User: The target is a peptidylprolyl isomerase: MSELKIEKIAPGDGKTFPTVGSLVTIHYEGTLENGKKFDSSRDRGKPFQTYIGVGQVIKGWDQGIPTLSLGEKAKLTIPGPLAYGPRGFPGLIPPNATLIFEVELLGIDN
The starting binder is a nanobody, numbered sequentially along its chain: QVQLQESGGGLVQAGGSLRLSCAASGSDLSTFRVGWYRQAPGKQREFVAISNEEDSVAAGSVKGRFTISRDNAKNTVYLQMNSLEPEDTAVYYCNVQILLTNYWGQGTQVTVSA

Computed backbone of the complex, before any changes:
């Protein structure tokens, strides 16, 4: 089965974790396996906010982000079935593409 | 640009029902994650129900009472709210996420009286 891979880059506080339905604030940079950047909140100069654990984002984020504590940076390697699947995102993410996200968990509103 | 318009809110007695509608323009919603959120006075906005291509999820506080559905021909998402309680009083917002960008409607007020 497809499996999410999480690589820690910098530690968080080790205490404060998102719960199901938390509003999280994240900087991210997303690349394809070939290194091509497809999206970045840092390029827009504005962090991304989302409710986590409820299906608002791809499955790989819903599974991975709750394992990070406040302030943590990590690399999420997300296989296609946990990302955008067979559809991809036309013009930007190929079908079944594995995505690599470098994420920084900036805020949690439980 | 995507625009979302909620409607169907109003005043209803406890135990009653309402159906909220969210009509979209500027993009076809059929393949995107769409949901309903609510904000009561003095509270943070919270998720209510989310739908994607395969499934739907409802918050525990509304599970069994609220149902999200879609009409792709009308590019509209619905929230059927049954067995309403005073604590369901809030402004209800429609949301769609396209890639990692959130689009919100202006909200519709639901008020549930005892």
């Amino acid at each position: 089965m497809s499996e999410l891979k999480i690589e820690k880059i910098a530690p968080g506080d080790g205490k404060t974790f998102p719960t199901v339905g938390s509003l999280v604030t994240i900087h991210y940079e997303g690349t394809l396996e070939n290194g091509k950047k497809f999206d970045s909140s840092r390029d827009r100069g504005k962090p991304f906010q989302t409710y986590i654990g409820v299906g608002q984002v791809i499955k790989g984020w819903d599974q991975g982000i709750p394992t990070l504590s406040l302030g943590e940076k990590a690399k999420l390697t997300i296989p296609g079935p946990l990302a955008y699947g067979p559809r991809g995102f036309p013009g930007l993410i190929p079908p079944n593409a594995t995505l690599i996200f470098e994420v920084e968990l900036l805020g949690i509103d439980n | 640009q995507v625009q979302l318009q909620e409607s169907g809110g109003g005043l209803v007695q406890a135990g009653g029902s309402l159906r909220l509608s969210c009509a979209a323009s500027g993009s076809d919603l059929s393949t995107f994650r769409v949901g309903w959120y609510r904000q009561a006075p003095g509270k943070q906005r919270e998720f209510v129900a989310i739908s994607n291509e395969e499934d739907s999820v409802a918050a525990g506080s509304v599970k069994g009472r609220f149902t999200i559905s879609r009409d792709n021909a009308k590019n509209t998402v619905y929230l059927q709210m049954n067995s309403l309680e005073p604590e369901d009083t809030a402004v209800y917002y429609c949301n769609v996420q396209i890639l990692l960008t959130n689009y919100w409607g202006q909200g519709t007020q639901v008020t549930v009286s005892a």

Expert: All structures and effects on binding here are computed by a model, and none is measured in an experiment.

User: What happens with R33Y and I50F?

Expert: The binder's R33, in CDR1, hydrogen-bonds to the backbone of target G55 and V57 and lies against Q56, V57 and I58. Its I50, in CDR2, touches target V54, G55 and Q56. The predicted effect is strongly negative, with no reliable binding geometry. Two rings may crowd this target loop, though either could be responsible.

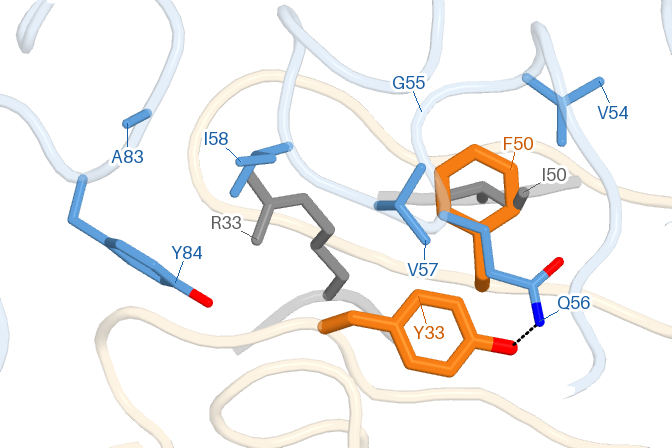
R33Y and I50F by target V54 to I58, with old side chains gray, new ones orange and target residues blue. The close-ups each come from a single predicted structure, whose polar contacts are dashed; a bond that most other predictions lack is treated as absent in the text.

User: What about L99I with L100V?

Expert: Both leucines are in CDR3: L99 touches target Y84 and F89, while L100 sits among target Y28, F48, W61 and F101. The pair is predicted to destabilize the complex severely, and the binder finds no clear placement. Side chains that branch near the backbone may fit this aromatic pocket poorly.

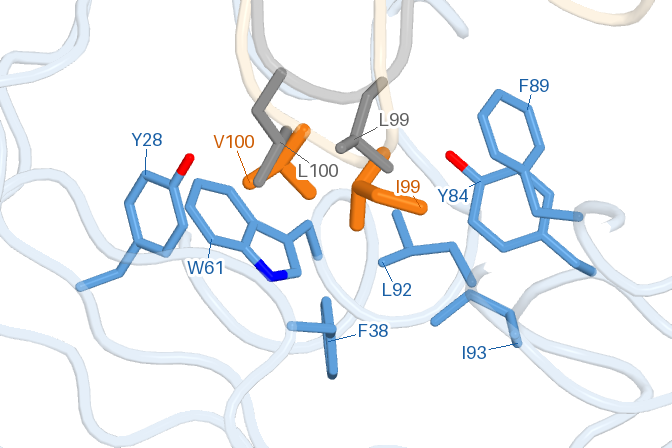
L99I and L100V with target Y28, W61, Y84 and F89.

User: And E53K with Q97L?

Expert: E53, in CDR2, forms a salt bridge with target R87, and Q97, in CDR3, rests on target Q56 and V57. This variant is predicted to be highly damaging and yields no dependable structure. Lysine could repel R87 and leucine removes a polar amide, but their effects cannot be separated.

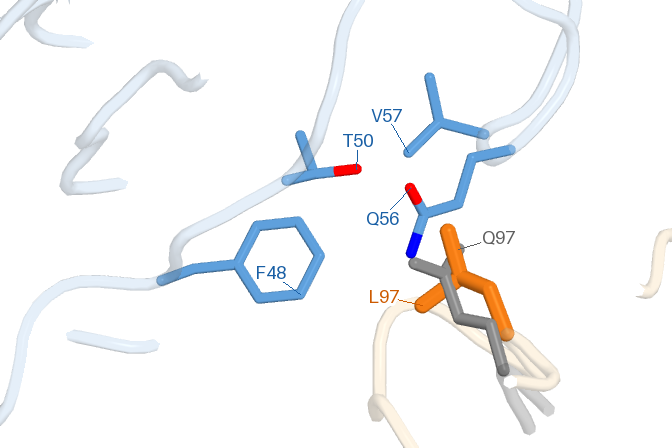
Q97L near target F48, T50, Q56 and V57.

User: How does E53D do?

Expert: It shortens the acid that pairs with target R87. The substitution is predicted to be neutral. Aspartate hardly reaches R87, which suggests the salt bridge contributes little. The starting sequence remains the best design so far.

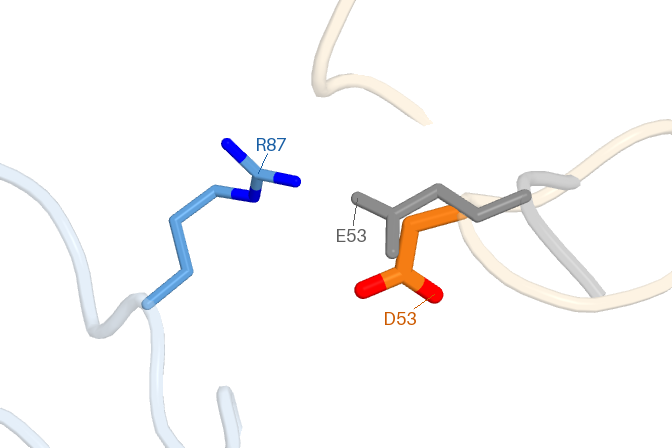
E53D beside target R87.

User: What does N102K do?

Expert: N102, in CDR3, hydrogen-bonds to target Q56 and the backbone of target Q49. Lysine is predicted to be very deleterious, leaving the complex poorly defined. A short amide can both donate and accept hydrogen bonds, which a long, charged side chain probably cannot reproduce here.

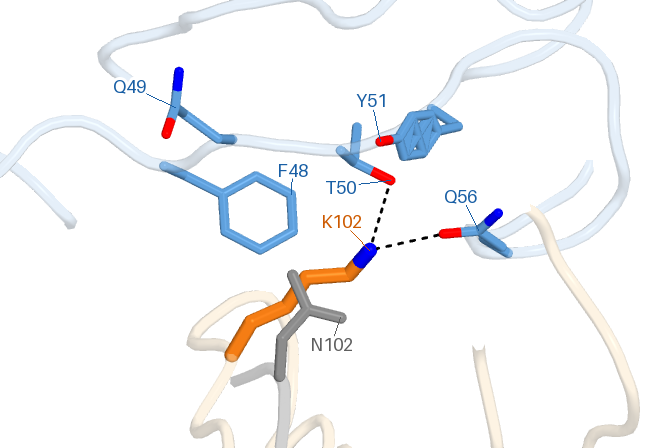
N102K near target Q49 and Q56.

User: Suppose I98L is combined with L100F?

Expert: I98, in CDR3, leans on target F89, and L100 occupies the aromatic pocket. The predicted effect is sharply negative, and no convincing arrangement emerges. Phenylalanine may be too bulky for the pocket, although I98L could also contribute.

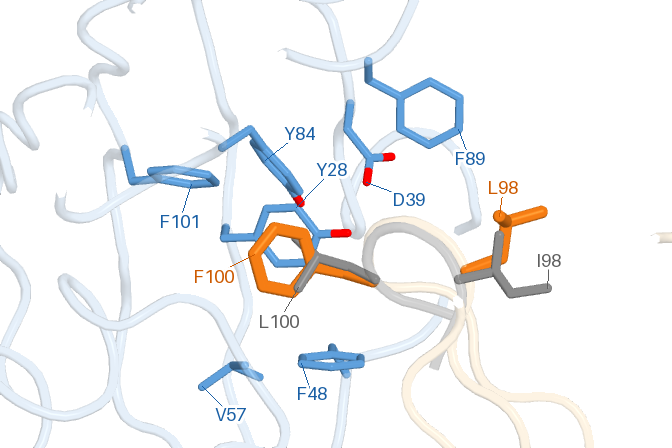
I98L and L100F with target Y28, F48, F89 and F101.

User: What about R33F and Q97Y?

Expert: Both original residues contact target Q56 and V57, with R33 also bonding to the loop's backbone. Together the substitutions are predicted to destabilize the complex greatly, and the binder's position becomes uncertain. Phenylalanine cannot supply arginine's hydrogen bonds, and neighboring rings may compete for space.

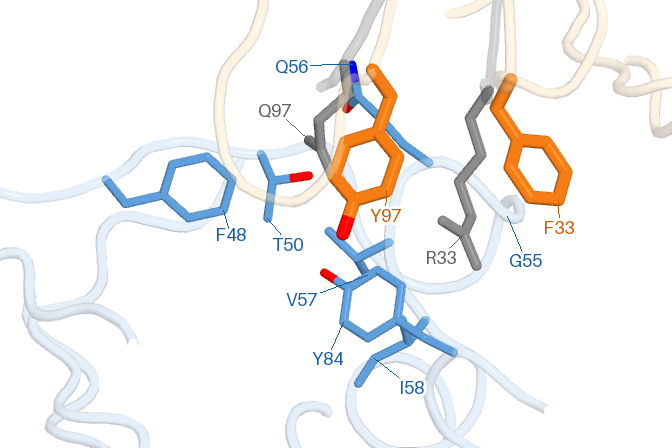
R33F and Q97Y, laid onto the earlier design's pose, near target G55 to I58.

User: How do V57Y and L99M fare?

Expert: The binder's V57, in CDR2, only grazes target V54, while L99 touches target Y84 and F89. The pair is predicted to be beneficial and becomes the best design so far. Y57 meets target V20 and V54, though the binder's I50 loses V54. M99 keeps leucine's partners and adds target F38, L92 and I93. Its flexible chain plausibly fills this hydrophobic patch better, but this variant alone cannot divide the credit.

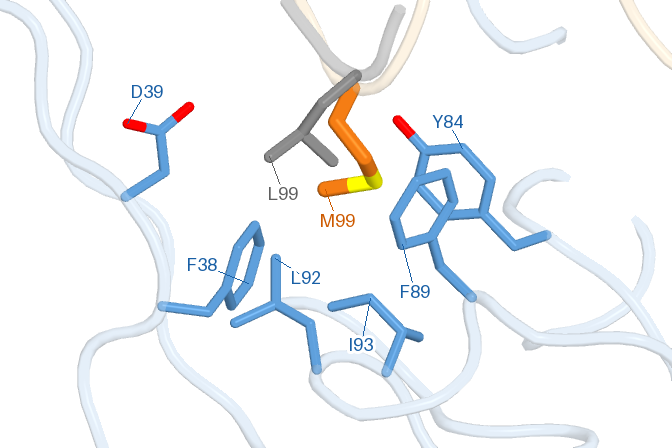
L99M among target F38, Y84, F89, L92 and I93.

User: With those carried forward, what does I50V do?

Expert: I50 now rests on target Q56. Trimming it by a methyl group is predicted to be severely damaging, and no trustworthy complex results. Isoleucine's reach may matter, though that contact hardly explains so large an effect.

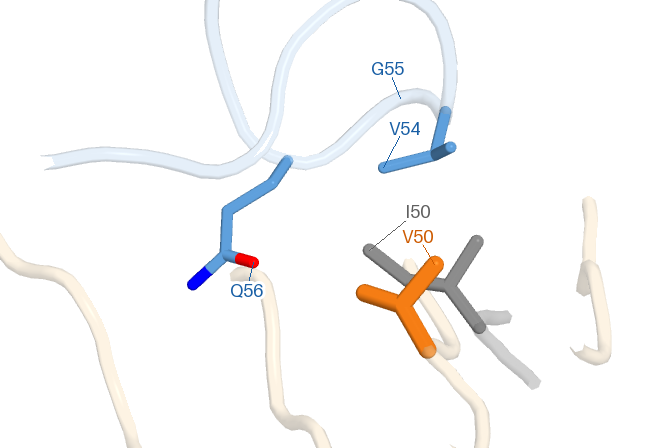
I50V near target V54, G55 and Q56.

User: And T31R with L100V?

Expert: T31, in CDR1, touches target R87, and L100 sits among the target's aromatic rings. The predicted effect is heavily negative, without a settled binding mode. Arginine might repel R87, and valine might underfill the pocket. L100V now appears in two unfavorable pairs, which is suggestive but does not isolate it.

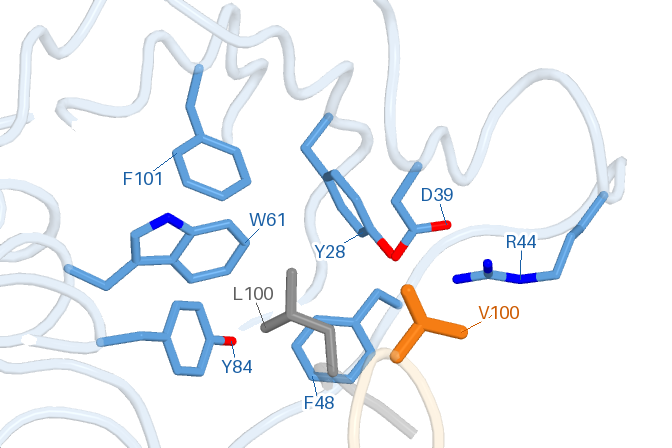
L100V, laid onto the earlier design's pose, near target Y28, F48, W61 and F101.

User: What happens with R33E?

Expert: In the best design so far, R33 bonds to the backbone of target G55 and lies along target Q56, V57 and I58. Glutamate is predicted to be strongly deleterious, and the model cannot place the binder reliably. Backbone carbonyls favor a donor such as arginine, so a shorter, negative acceptor is probably a poor match.

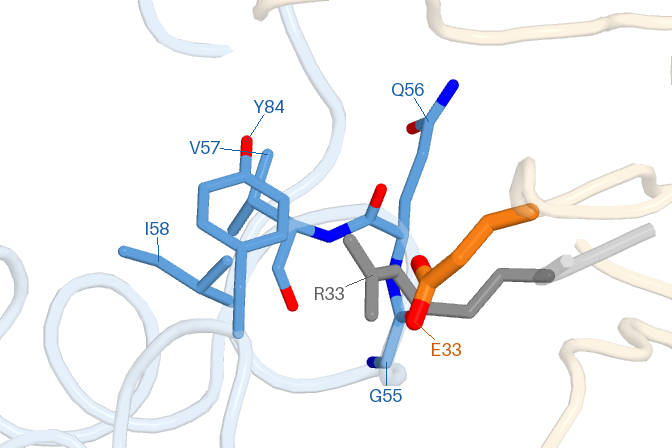
R33E beside target G55 to I58.

User: What about N52Y?

Expert: N52, in CDR2, has no consistent contact with the target. Tyrosine is predicted to stabilize the complex, so it joins Y57 and M99 in the best design so far. The ring only brushes target R87, while the binder's Q97 gains a hydrogen bond to the backbone of target Q56. The benefit may be indirect, through loop positioning, since tyrosine's own contact explains little.

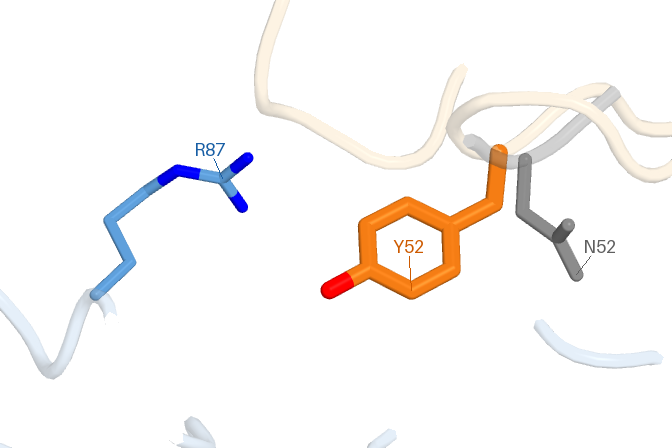
N52Y near target R87.

User: How does that design respond to R33S and I50H?

Expert: R33 bonds to the backbone of target G55 and V57, and I50 lies against target G55 and Q56. The combination is predicted to be very damaging, with no well-defined complex. Serine is probably too short to replace arginine, but histidine may also disturb the fit.

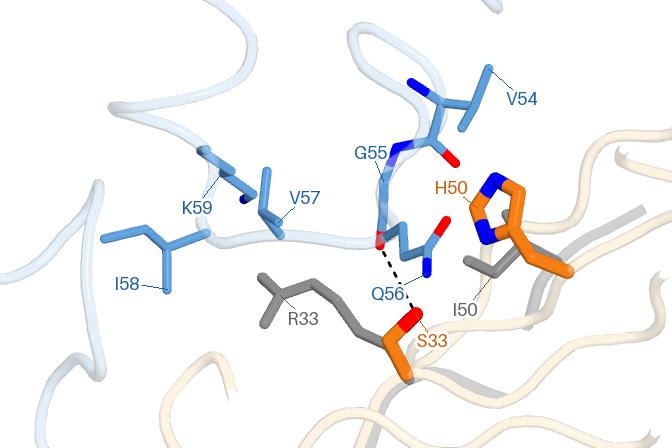
R33S and I50H along target V54 to K59.

User: And F32L with E53T?

Expert: F32, in CDR1, now touches target F89, and E53 pairs with target R87. The predicted effect is negative, though not drastic. L32 has no lasting target contact, and T53 scarcely meets R87. Since E53D gave up the salt bridge without an evident cost, the lost aromatic contact is a plausible cause, although threonine also removes the charge.

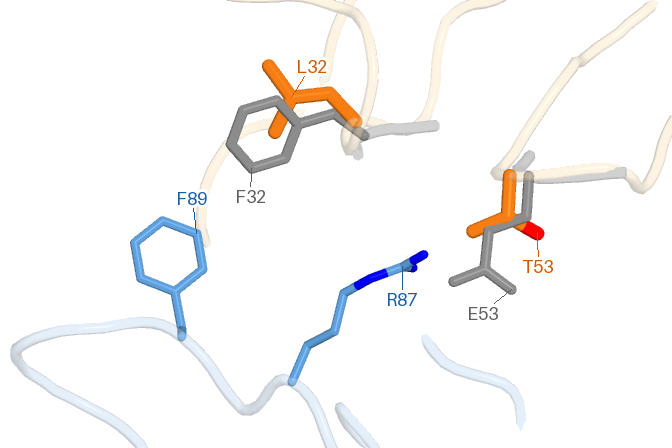
F32L and E53T with target F89 and R87.

User: What does I50H do alone?

Expert: It replaces the isoleucine lying against target G55 and Q56, and is predicted to destabilize the complex substantially. Histidine still touches G55 and hydrogen-bonds to its backbone, but loses Q56. Elsewhere, the binder's T101 loses a hydrogen bond to target R44. Taken with I50V, this suggests isoleucine's shape matters more than an added polar bond.

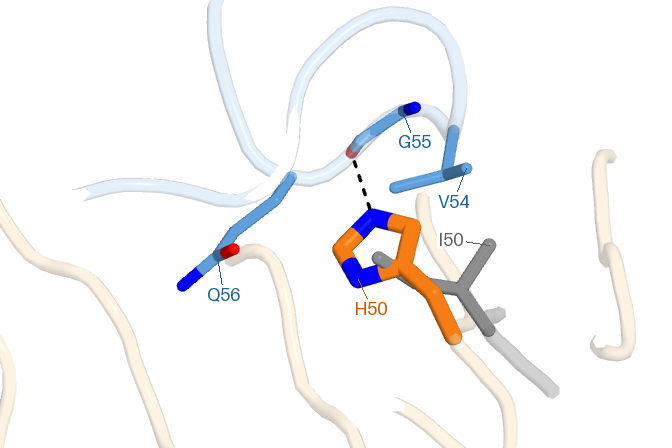
I50H beside target V54, G55 and Q56.

User: What about L100P with T101I?

Expert: L100 fills the aromatic pocket, and its CDR3 neighbor T101 bonds to target R44. The pair is predicted to be highly deleterious, and no credible placement is found. Proline could distort the loop and leave the pocket partly empty, while isoleucine lacks threonine's hydroxyl.

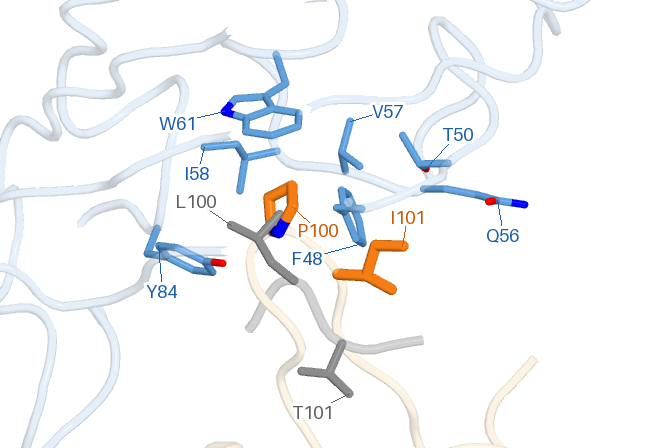
L100P and T101I near target F48, W61 and Y84.

User: How do Q97N and N102G fare?

Expert: Q97 touches target Q56 and bonds to its backbone, while N102 bonds to target Q56 and the Q49 backbone. The predicted effect is strongly negative. N97 preserves glutamine's contacts, but G102 has no persistent ones, and the bond from binder T101 to target R44 disappears. Losing the amide at 102 is the likelier cause, in line with N102K.

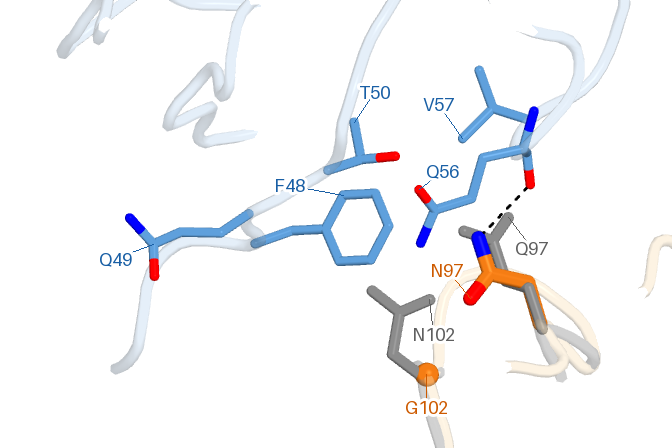
Q97N and N102G near target Q49 and Q56.

User: What happens with M99L?

Expert: M99 contacts target F38, Y84, F89, L92 and I93. Restoring leucine is predicted to be severely damaging. It keeps Y84, F89 and L92 and gains D39, but loses F38 and I93. The binder's F32 and T101 also lose their partners, target F89 and R44. This isolates methionine's importance in the present design, probably because its longer, unbranched chain seats CDR3 better.

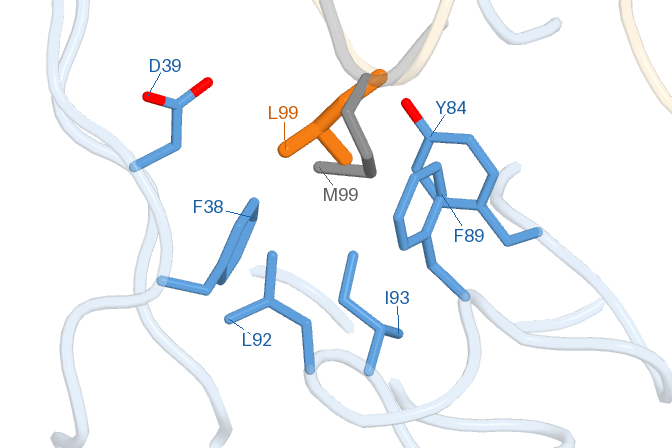
M99L with target F38, D39, Y84, F89, L92 and I93.

User: And T101Y?

Expert: T101 hydrogen-bonds to target R44. Tyrosine is predicted to be tolerated, with no clear gain, and is not carried forward. It keeps a bond to R44 and also lies against it, while the backbone of binder L100 gains a bond to the same arginine. The site seems to have room for a large hydroxyl-bearing residue, though the extra contacts bring no evident advantage.

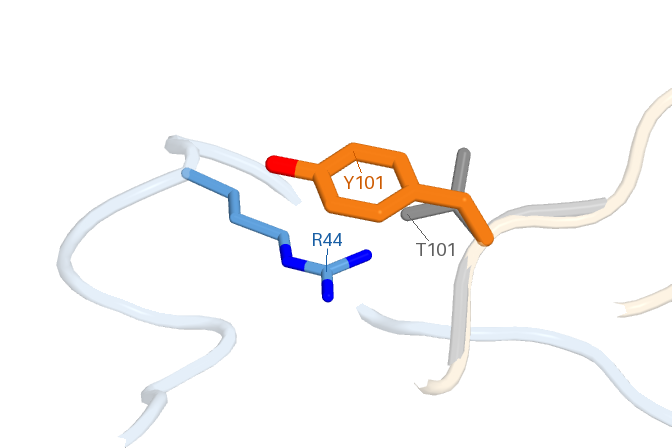
T101Y beside target R44.

User: Which design is best overall?

Expert: The one carrying N52Y, V57Y and L99M. Its predicted improvement over the start is large, although the modelled interface is only moderately certain.

Its sequence is: QVQLQESGGGLVQAGGSLRLSCAASGSDLSTFRVGWYRQAPGKQREFVAISYEEDSYAAGSVKGRFTISRDNAKNTVYLQMNSLEPEDTAVYYCNVQIMLTNYWGQGTQVTVSA

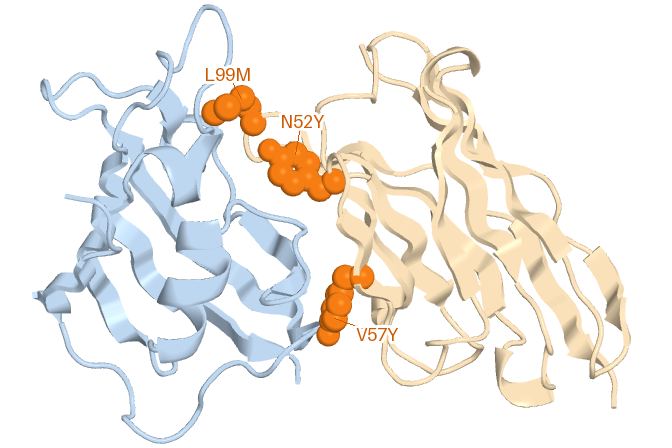
The whole final complex, with the target pale blue, the binder pale orange and side chains that differ from the start as orange spheres.

User: What does this target want from a binder?

Expert: The predictions favor a hydrophobic CDR3 tip, with flexible methionine at 99 against target F38, Y84, F89, L92 and I93. They also support keeping leucine at 100 among target Y28, F48, W61 and F101, although it is never changed alone.

Around target G55 to V57, they favor well-placed hydrogen bonds and close packing: the binder's R33 as a long donor, N102 as a short amide, Q97 at the backbone and I50 as a nonpolar support. Framework residues Y37, R45, F47 and W104 and CDR3's N95 complete the contacts around target Y51, V54 and Q56, but are untested.

At the binder's edges, tyrosine is favored at 52 and accompanies an improvement at 57, and F32 appears worth keeping against target F89. Position 53 accepts either acid, and 101 accepts threonine or tyrosine. The predictions argue against reversing the charge at 33, putting valine or histidine at 50, returning to leucine at 99, replacing the amide at 102, or assuming that added contacts make a better design.